Antibody variants against the trigger factor PPIase domain

The target was the FKBP-type PPIase domain of trigger factor from Xanthomonas axonopodis pv. citri.

Target sequence: GDLVALETWSQAGDERLPAEGVETGSSVLGSGVMFDQIEKGLEGLTKGEEKTLTVDFPAEWRVPQLAGKTVQVHVKAVEVSEPVLP

Starting antibody Fv, with heavy (H:) and light (L:) chains each numbered sequentially: VH: EVQLVQSGAEVKKPGSSVKVSCKASGGTFRSYSSSWVRQAPGQGLEWMGVILLRSGITNYAQKFQGRVTITADESTSTAYMELSSLRSEDTAVYYCARWYELEDGGEVAYWGQGTLVTVSS VL: NFMLTQPHSVSESPGKTVTISCTRSSGSFRDTDVQWYQQRPGSAPTTVIYEDTKRASGVPDRFSGSIDSSSNSASLTISGLKTEDEADYYCQSSYIQELIDVFGGGTKLTVL

The predicted pose of the binder on its target:
């Protein structure tokens, strides 16, 4: 249920995505907004921790370099905070 | 060639649900995903979610998580979007967009005509 | 989360050229594709440009798309403007590792 800010990048064979830097985003863990295999891999991750996840991307993925492939996805939790409930 | 025909306009009361359909014709077997986008009066396009047609994997924008369900029946080439617990701010035109993979590997979206959903007391 | 920023409105005379910009707040357009959609008043959007620069079927060659990596922006350029080009135009891109699409706020093109 924590709000997590992430930096992600993928290594598909010899190709890095994004080619430079990272993709950034935030989400509430367990909300279902993130791709499921990535979200499940984040359980227990604390601020500053990094993980490498093995992700199976479906063939219909719009990024062709990932589509239908098993890819090493690197994630870093840059912020982890408790959700604010109304 | 590719045509997407959506179900007709609906008037709904707050707290109810609406299910909009989107039937594709003239498409190819290279259609890979169907997405839903809405547009409130005078506003821009707002992405709601997507279904990957072969795998059945869905994803929804955080704003709609828990209220939206996107499904597809590929035997009839029809996608559906259901939005529950309707509020007045859900009044909008709801569009389906269906993504087709071209021979060069690229993807292009085709759009349905839109379905007006009005939520009023 | 990244945003796509477009000018609210642009205007130009028939026969002239207009450029509509779309600036990405984080991450690079280089790694994901940009689509452009045209929406005439009262009508559904239609795709005019896909994959940064490619015209959808039936789109006149006076429509073109481009990417400027140095400013992290995409542009839709319409030359030989006609009154029928008066519409709202939206850019759209996506995340690499997530199933999420992002739309720009839209640009109203007026042909004077």
């Amino acid at each position: 249920g924590d709000l997590v800010a992430l930096e992600t990048w993928s290594q598909a064979g010899d190709e890095r995505l994004p080619a430079e830097g990272v993709e950034t985003g935030s989400s509430v863990l367990g909300s279902g907004v993130m791709f499921d295999q990535i979200e499940k891999g984040l359980e227990g991750l604390t601020k500053g921790e990094e993980k490498t996840l093995t992700v199976d991307f479906p063939a219909e993925w719009r990024v062709p370099q990932l589509a239908g492939k098993t890819v090493q996805v690197h994630v870093k939790a840059v912020e982890v905070s408790e959700p604010v409930l109304p | 060639e590719v045509q997407l025909v959506q179900s007709g306009a609906e008037v709904k009361k707050p707290g109810s649900s609406v299910k909009v359909s989107c039937k594709a014709s003239g498409g190819t077997f290279r259609s890979y995903s169907s997405s839903w986008v809405r547009q409130a009066p005078g506003q821009g396009l707002e992405w709601m979610g997507v279904i990957l047609l072969r795998s059945g994997i869905t994803n929804y924008a955080q704003k709609f998580q828990g209220r939206v369900t996107i499904t597809a029946d590929e035997s009839t080439s029809t996608a559906y979007m259901e939005l529950s617990s309707l509020r007045s701010e859900d009044t909008a035109v709801y569009y389906c967009a269906r993504w087709y993979e071209l021979e060069d590997g690229g993807e292009v979206a085709y759009w349905g005509q839109g379905t007006l959903v009005t939520v009023s007391s | 989360n990244f945003m796509l920023t477009q000018p609210h409105s642009v205007s130009e005379s028939p026969g002239k050229t207009v450029t509509i910009s779309c600036t990405r707040s984080s991450g690079s357009f280089r790694d994901t594709d940009v689509q452009w959609y045209q929406q005439r008043p009262g009508s559904a959007p239609t795709t005019v440009i896909y994959e940064d620069t490619k015209r959808a079927s039936g789109v006149p060659d006076r429509f073109s798309g481009s990417i400027d990596s140095s400013s992290n922006s995409a542009s839709l350029t319409i030359s030989g403007l006609k009154t029928e080009d008066e519409a709202d135009y939206y850019c759209q891109s996506s995340y690499i590792q997530e199933l999420i699409d992002v739309f720009g706020g839209g640009t109203k093109l007026t042909v004077l």

All structures and outcomes described here were computed predictions, and none was tested experimentally.

Round 1 tried L:p.Ser94Gly, and predicted binding was greatly reduced. The serine, in CDR-L3, had hydrogen-bonded to target Arg62. With glycine, the antibody could not be placed reliably on the target, suggesting that the starting design depended on that bond or on a less flexible loop.

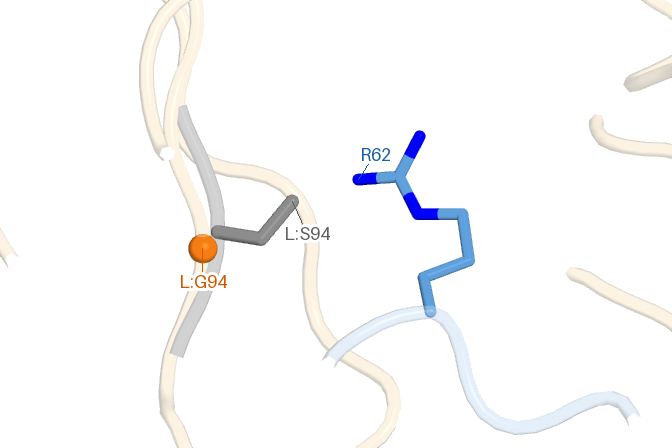
L:p.Ser94Gly beside target Arg62, with the old side chain in gray, the new residue in orange and the target in blue. Each close-up shows one of several predicted models, with close polar atoms joined by dashes; the discussion ignores those that don't recur across predictions.

In round 2, H:p.Asn59Val in CDR-H2 was predicted to destabilize the complex. Asparagine had rested against target Val33 and hydrogen-bonded to its backbone. Valine kept the packing but had no polar group to make the bond, which probably explained the loss.

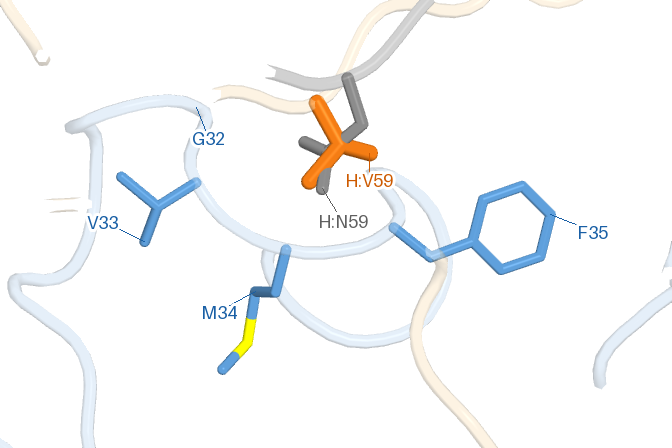
H:p.Asn59Val with target Gly32, Val33, Met34 and Phe35.

Round 3 introduced L:p.Asp31Trp in CDR-L1, which sharply reduced predicted binding. Aspartate had lain against target Pro18 and bonded to the backbone of target Ala19. No dependable binding arrangement emerged for tryptophan, whose bulky ring may not have fitted beside this loop. The starting design remained the current lead.

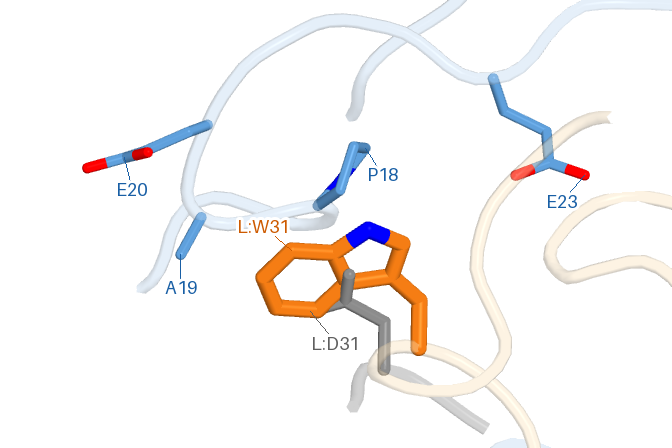
L:p.Asp31Trp with target Pro18, Ala19, Glu20 and Glu23.

With H:p.Tyr32Leu in round 4, predicted binding improved, and the variant became the current lead. Both side chains at this CDR-H1 position touched target Glu60, but that glutamate now gained hydrogen bonds from the H:Leu53 backbone and the H:Ser55 side chain. The smaller leucine may have let CDR-H2 settle more closely around it.

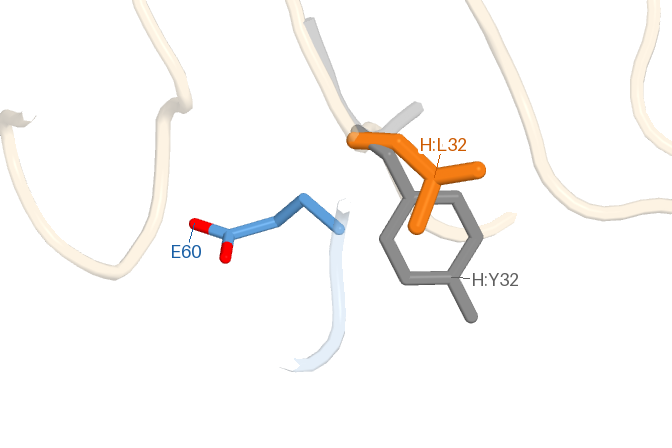
H:p.Tyr32Leu beside target Glu60.

Round 5 added H:p.Glu107Arg in CDR-H3, which was predicted to stabilize the complex and was carried forward. In the current lead, glutamate had only grazed target Trp61 and Arg62. Arginine hydrogen-bonded to the target backbone at Ala59 and Trp61 and leaned on target Pro64, while H:Asn59 regained packing with target Val33. The benefit could have come from these contacts or from removing a poorly engaged negative charge.

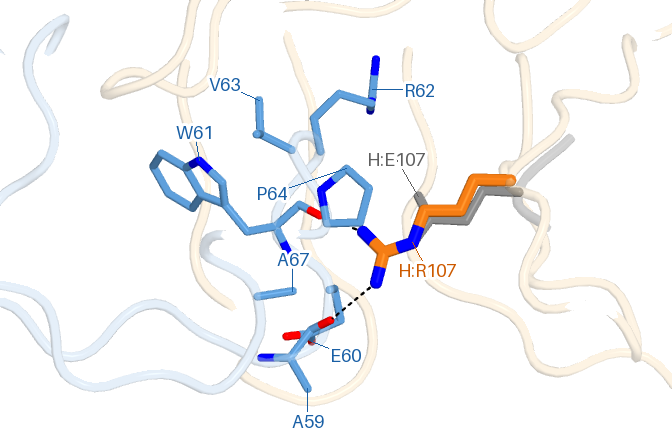
H:p.Glu107Arg with target Ala59, Trp61, Arg62 and Pro64.

In round 6, L:p.Glu98Phe in CDR-L3 left predicted binding essentially unchanged and was not kept. Glutamate had contacted target Met34 and bonded to the backbone of target Phe35. Phenylalanine gave up the bond but spread across target Leu6, Thr8, Gly25 and Met34, apparently an even trade of polar contact for packing.

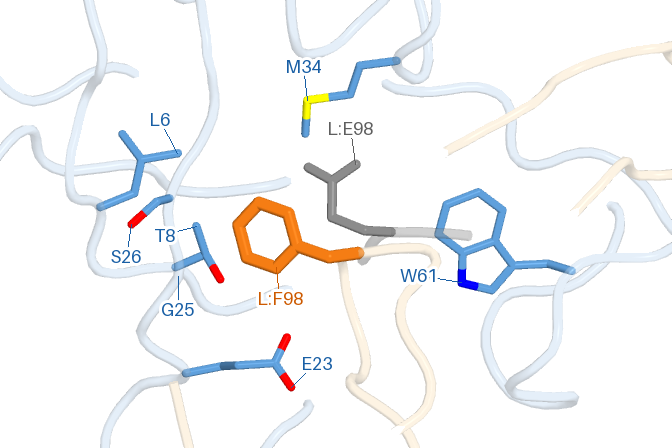
L:p.Glu98Phe with target Leu6, Thr8, Gly25 and Met34.

Round 7 tested L:p.Glu98Tyr, and predicted binding stayed about the same. Tyrosine replaced the glutamate's contacts with a hydrogen bond to target Thr8. Neighboring L:Gln97 gained packing on target Trp9 and Ser10, perhaps offset by heavy-chain framework contacts lost at target Gly32 and Val33. Glutamate was retained.

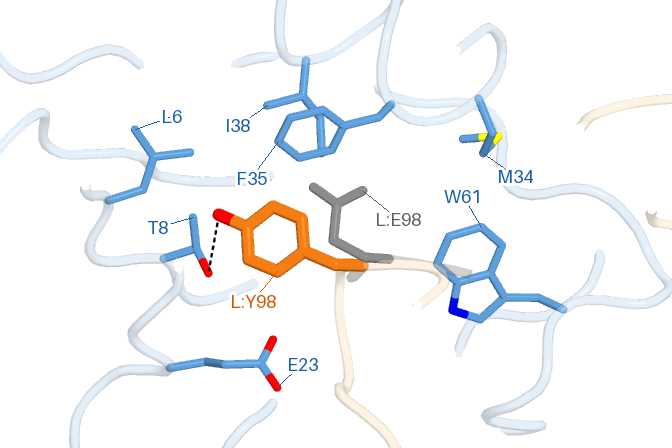
L:p.Glu98Tyr with target Thr8, Met34 and Phe35.

The round 8 mutation, L:p.Asp101Asn in CDR-L3, was predicted to destabilize the complex severely and was rejected. Aspartate had formed a salt bridge with target Arg62, which asparagine scarcely reached. CDR-L1 contacts also shifted, with L:Asp31 leaving target Pro18 and Ala19 and new salt bridges forming to target Glu23. Because aspartate and asparagine are so similar in shape, the negative charge was probably what mattered.

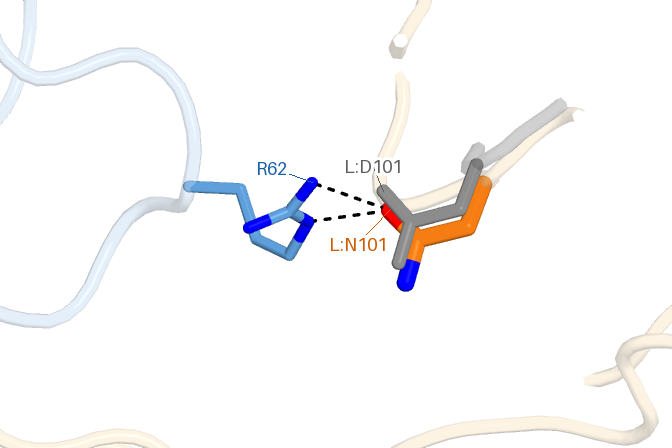
L:p.Asp101Asn beside target Arg62.

Round 9 applied L:p.Ser94Gly to the current lead, which now carried two heavy-chain mutations, and predicted binding was roughly unchanged. Here serine had only brushed target Arg62, and glycine made no lasting contact. Unlike in round 1, there was no hydrogen bond to lose, which may explain why the same mutation was tolerated. Serine stayed.

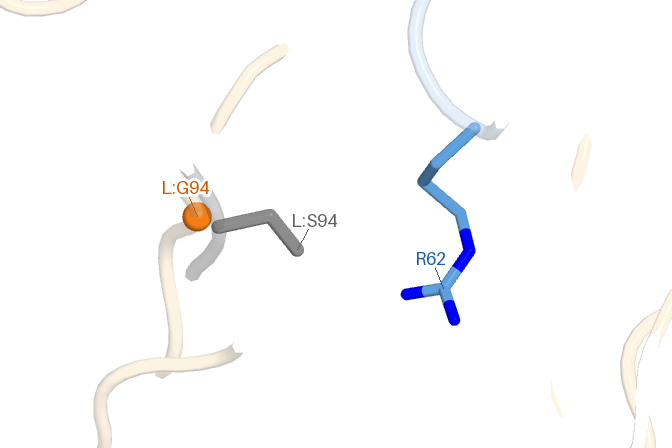
L:p.Ser94Gly beside target Arg62.

In round 10, H:p.Ile57Val in CDR-H2 made little difference to predicted binding and was set aside. Isoleucine had touched target Phe35 and Pro58, whereas the shorter valine reached only the phenylalanine. The proline contact seemed dispensable at this position.

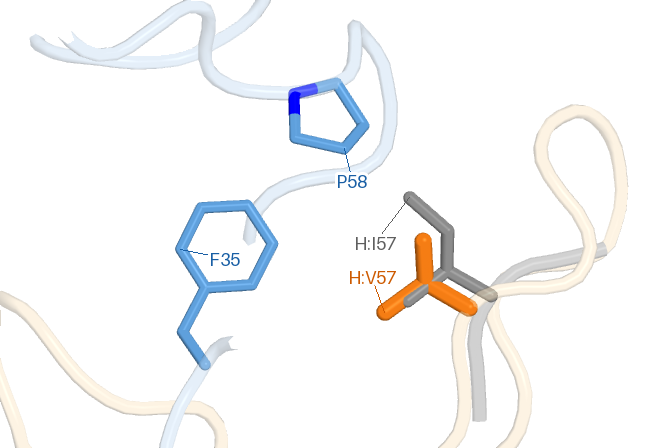
H:p.Ile57Val with target Phe35 and Pro58.

Round 11 tried H:p.Arg107Leu, with predicted binding about level. Leucine lost the arginine's backbone bonds and its contact with target Pro64, lying instead against target Arg62. Since a neutral residue served as well, the gain in round 5 may have owed more to removing glutamate than to adding positive charge. The current lead kept arginine.

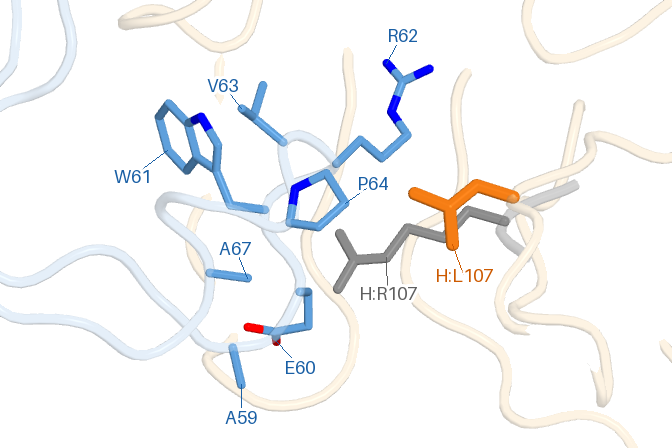
H:p.Arg107Leu with target Ala59, Trp61, Arg62 and Pro64.

With H:p.Ile57Trp in round 12, predicted binding was reduced, so isoleucine remained. Tryptophan left target Pro58 and covered target Val33, Met34, Phe35 and Trp61. However, H:Ser55 lost its side-chain bond to target Glu60, and H:Asn59 lost its hold on target Val33. The large ring probably displaced useful neighbors.

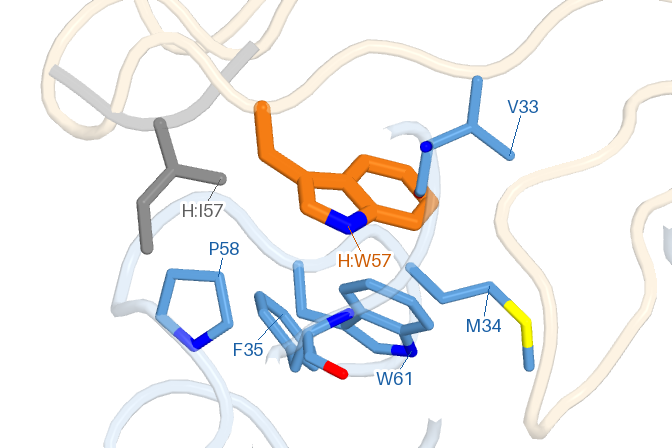
H:p.Ile57Trp with target Val33, Met34, Phe35, Pro58 and Trp61.

Round 13 introduced L:p.Gln97His in CDR-L3, which improved predicted binding and joined the current lead. Like glutamine, histidine touched target Thr8, bonded to target Ser10 and used its backbone to bond to target Glu23. It gave up a bond to the backbone of target Leu17 but added packing on target Trp9 and Ser10 and a side-chain bond to target Glu23. A compact polar ring seemed to suit these strands by combining packing with hydrogen bonding.

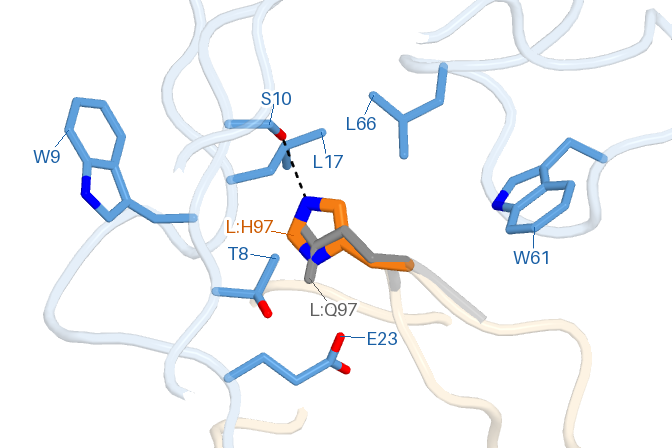
L:p.Gln97His with target Thr8, Trp9, Ser10, Leu17 and Glu23.

In round 14, L:p.Ile96Leu in CDR-L3 left predicted binding much as it was and was not adopted. Leucine preserved the isoleucine's packing on target Leu17, Pro18 and Glu23, along with its main-chain bonds to target Glu23 and Trp61. An extra contact with target Val63 brought no evident benefit.

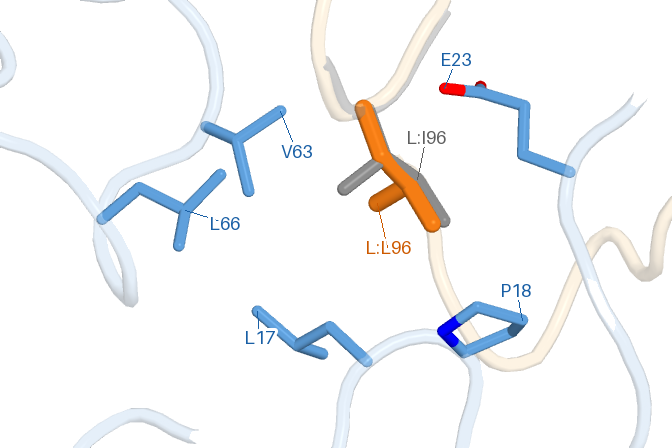
L:p.Ile96Leu with target Leu17, Pro18, Glu23 and Val63.

Round 15 tested L:p.Ile96Asn, and predicted binding was effectively unchanged. Packing shrank to target Leu17 alone, and contacts elsewhere were both gained and lost, but the main-chain bonds survived. This position therefore appeared to contribute mostly through its backbone. Isoleucine was kept.

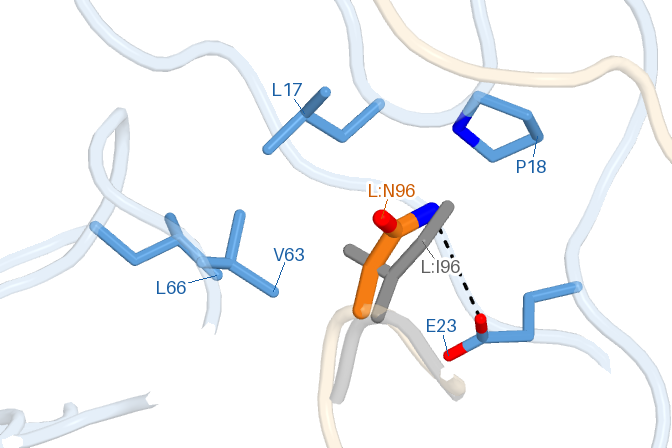
L:p.Ile96Asn with target Leu17, Pro18, Glu23 and Val63.

In round 16, L:p.His97Tyr was predicted to destabilize the complex. Tyrosine packed more widely than histidine, reaching target Leu17, Phe57, Leu66 and Val73, and added bonds to the target backbone. It lost the side-chain bond to target Glu23 and may have crowded the site, though the contacts did not clearly explain the result.

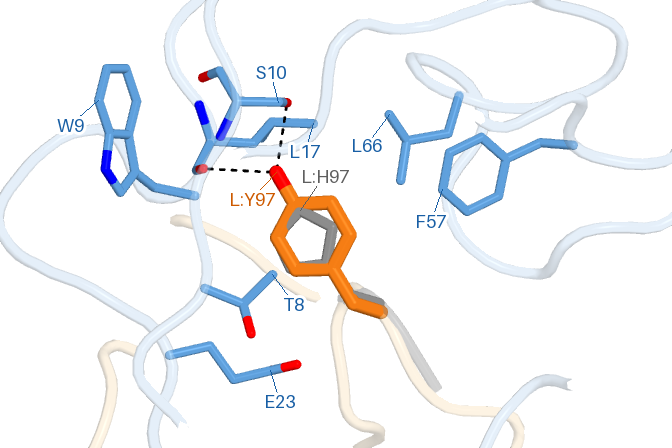
L:p.His97Tyr with target Ser10, Leu17, Glu23, Phe57 and Leu66.

The best design overall came from round 13 and combined H:p.Tyr32Leu, H:p.Glu107Arg and L:p.Gln97His. Its predicted binding was greatly improved over the start, and its interface was modelled with confidence.

Final sequence: VH: EVQLVQSGAEVKKPGSSVKVSCKASGGTFRSLSSSWVRQAPGQGLEWMGVILLRSGITNYAQKFQGRVTITADESTSTAYMELSSLRSEDTAVYYCARWYELEDGGRVAYWGQGTLVTVSS VL: NFMLTQPHSVSESPGKTVTISCTRSSGSFRDTDVQWYQQRPGSAPTTVIYEDTKRASGVPDRFSGSIDSSSNSASLTISGLKTEDEADYYCQSSYIHELIDVFGGGTKLTVL

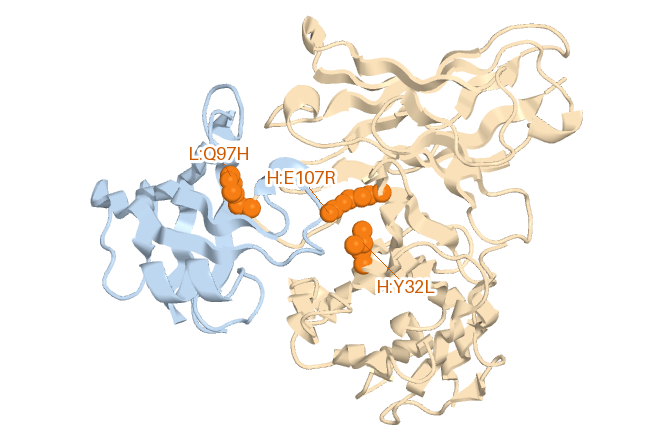
The whole final complex, with the target in pale blue, the antibody in pale orange and side chains that differ from the start as orange spheres.

Taken together, the predictions favored a binder that held the target loop around Glu60 and Arg62. That meant a negative charge at L:101 facing the arginine, and leucine rather than tyrosine at H:32, with CDR-H2 hydrogen-bonding to the glutamate. Arginine or leucine suited H:107 better than an acid, and H:57 preferred a modest branched side chain. Elsewhere, the predictions favored histidine at L:97 against the target's strands, and small polar residues able to bond to the target backbone at H:Asn59 and L:Asp31.

Positions L:96 and L:98 tolerated varied side chains, while serine was the safer choice at L:94. The changes to avoid were neutralizing L:Asp101, removing the polar group at H:59, and placing large aromatic rings at L:31, H:57 or L:97, even where they touched more of the target.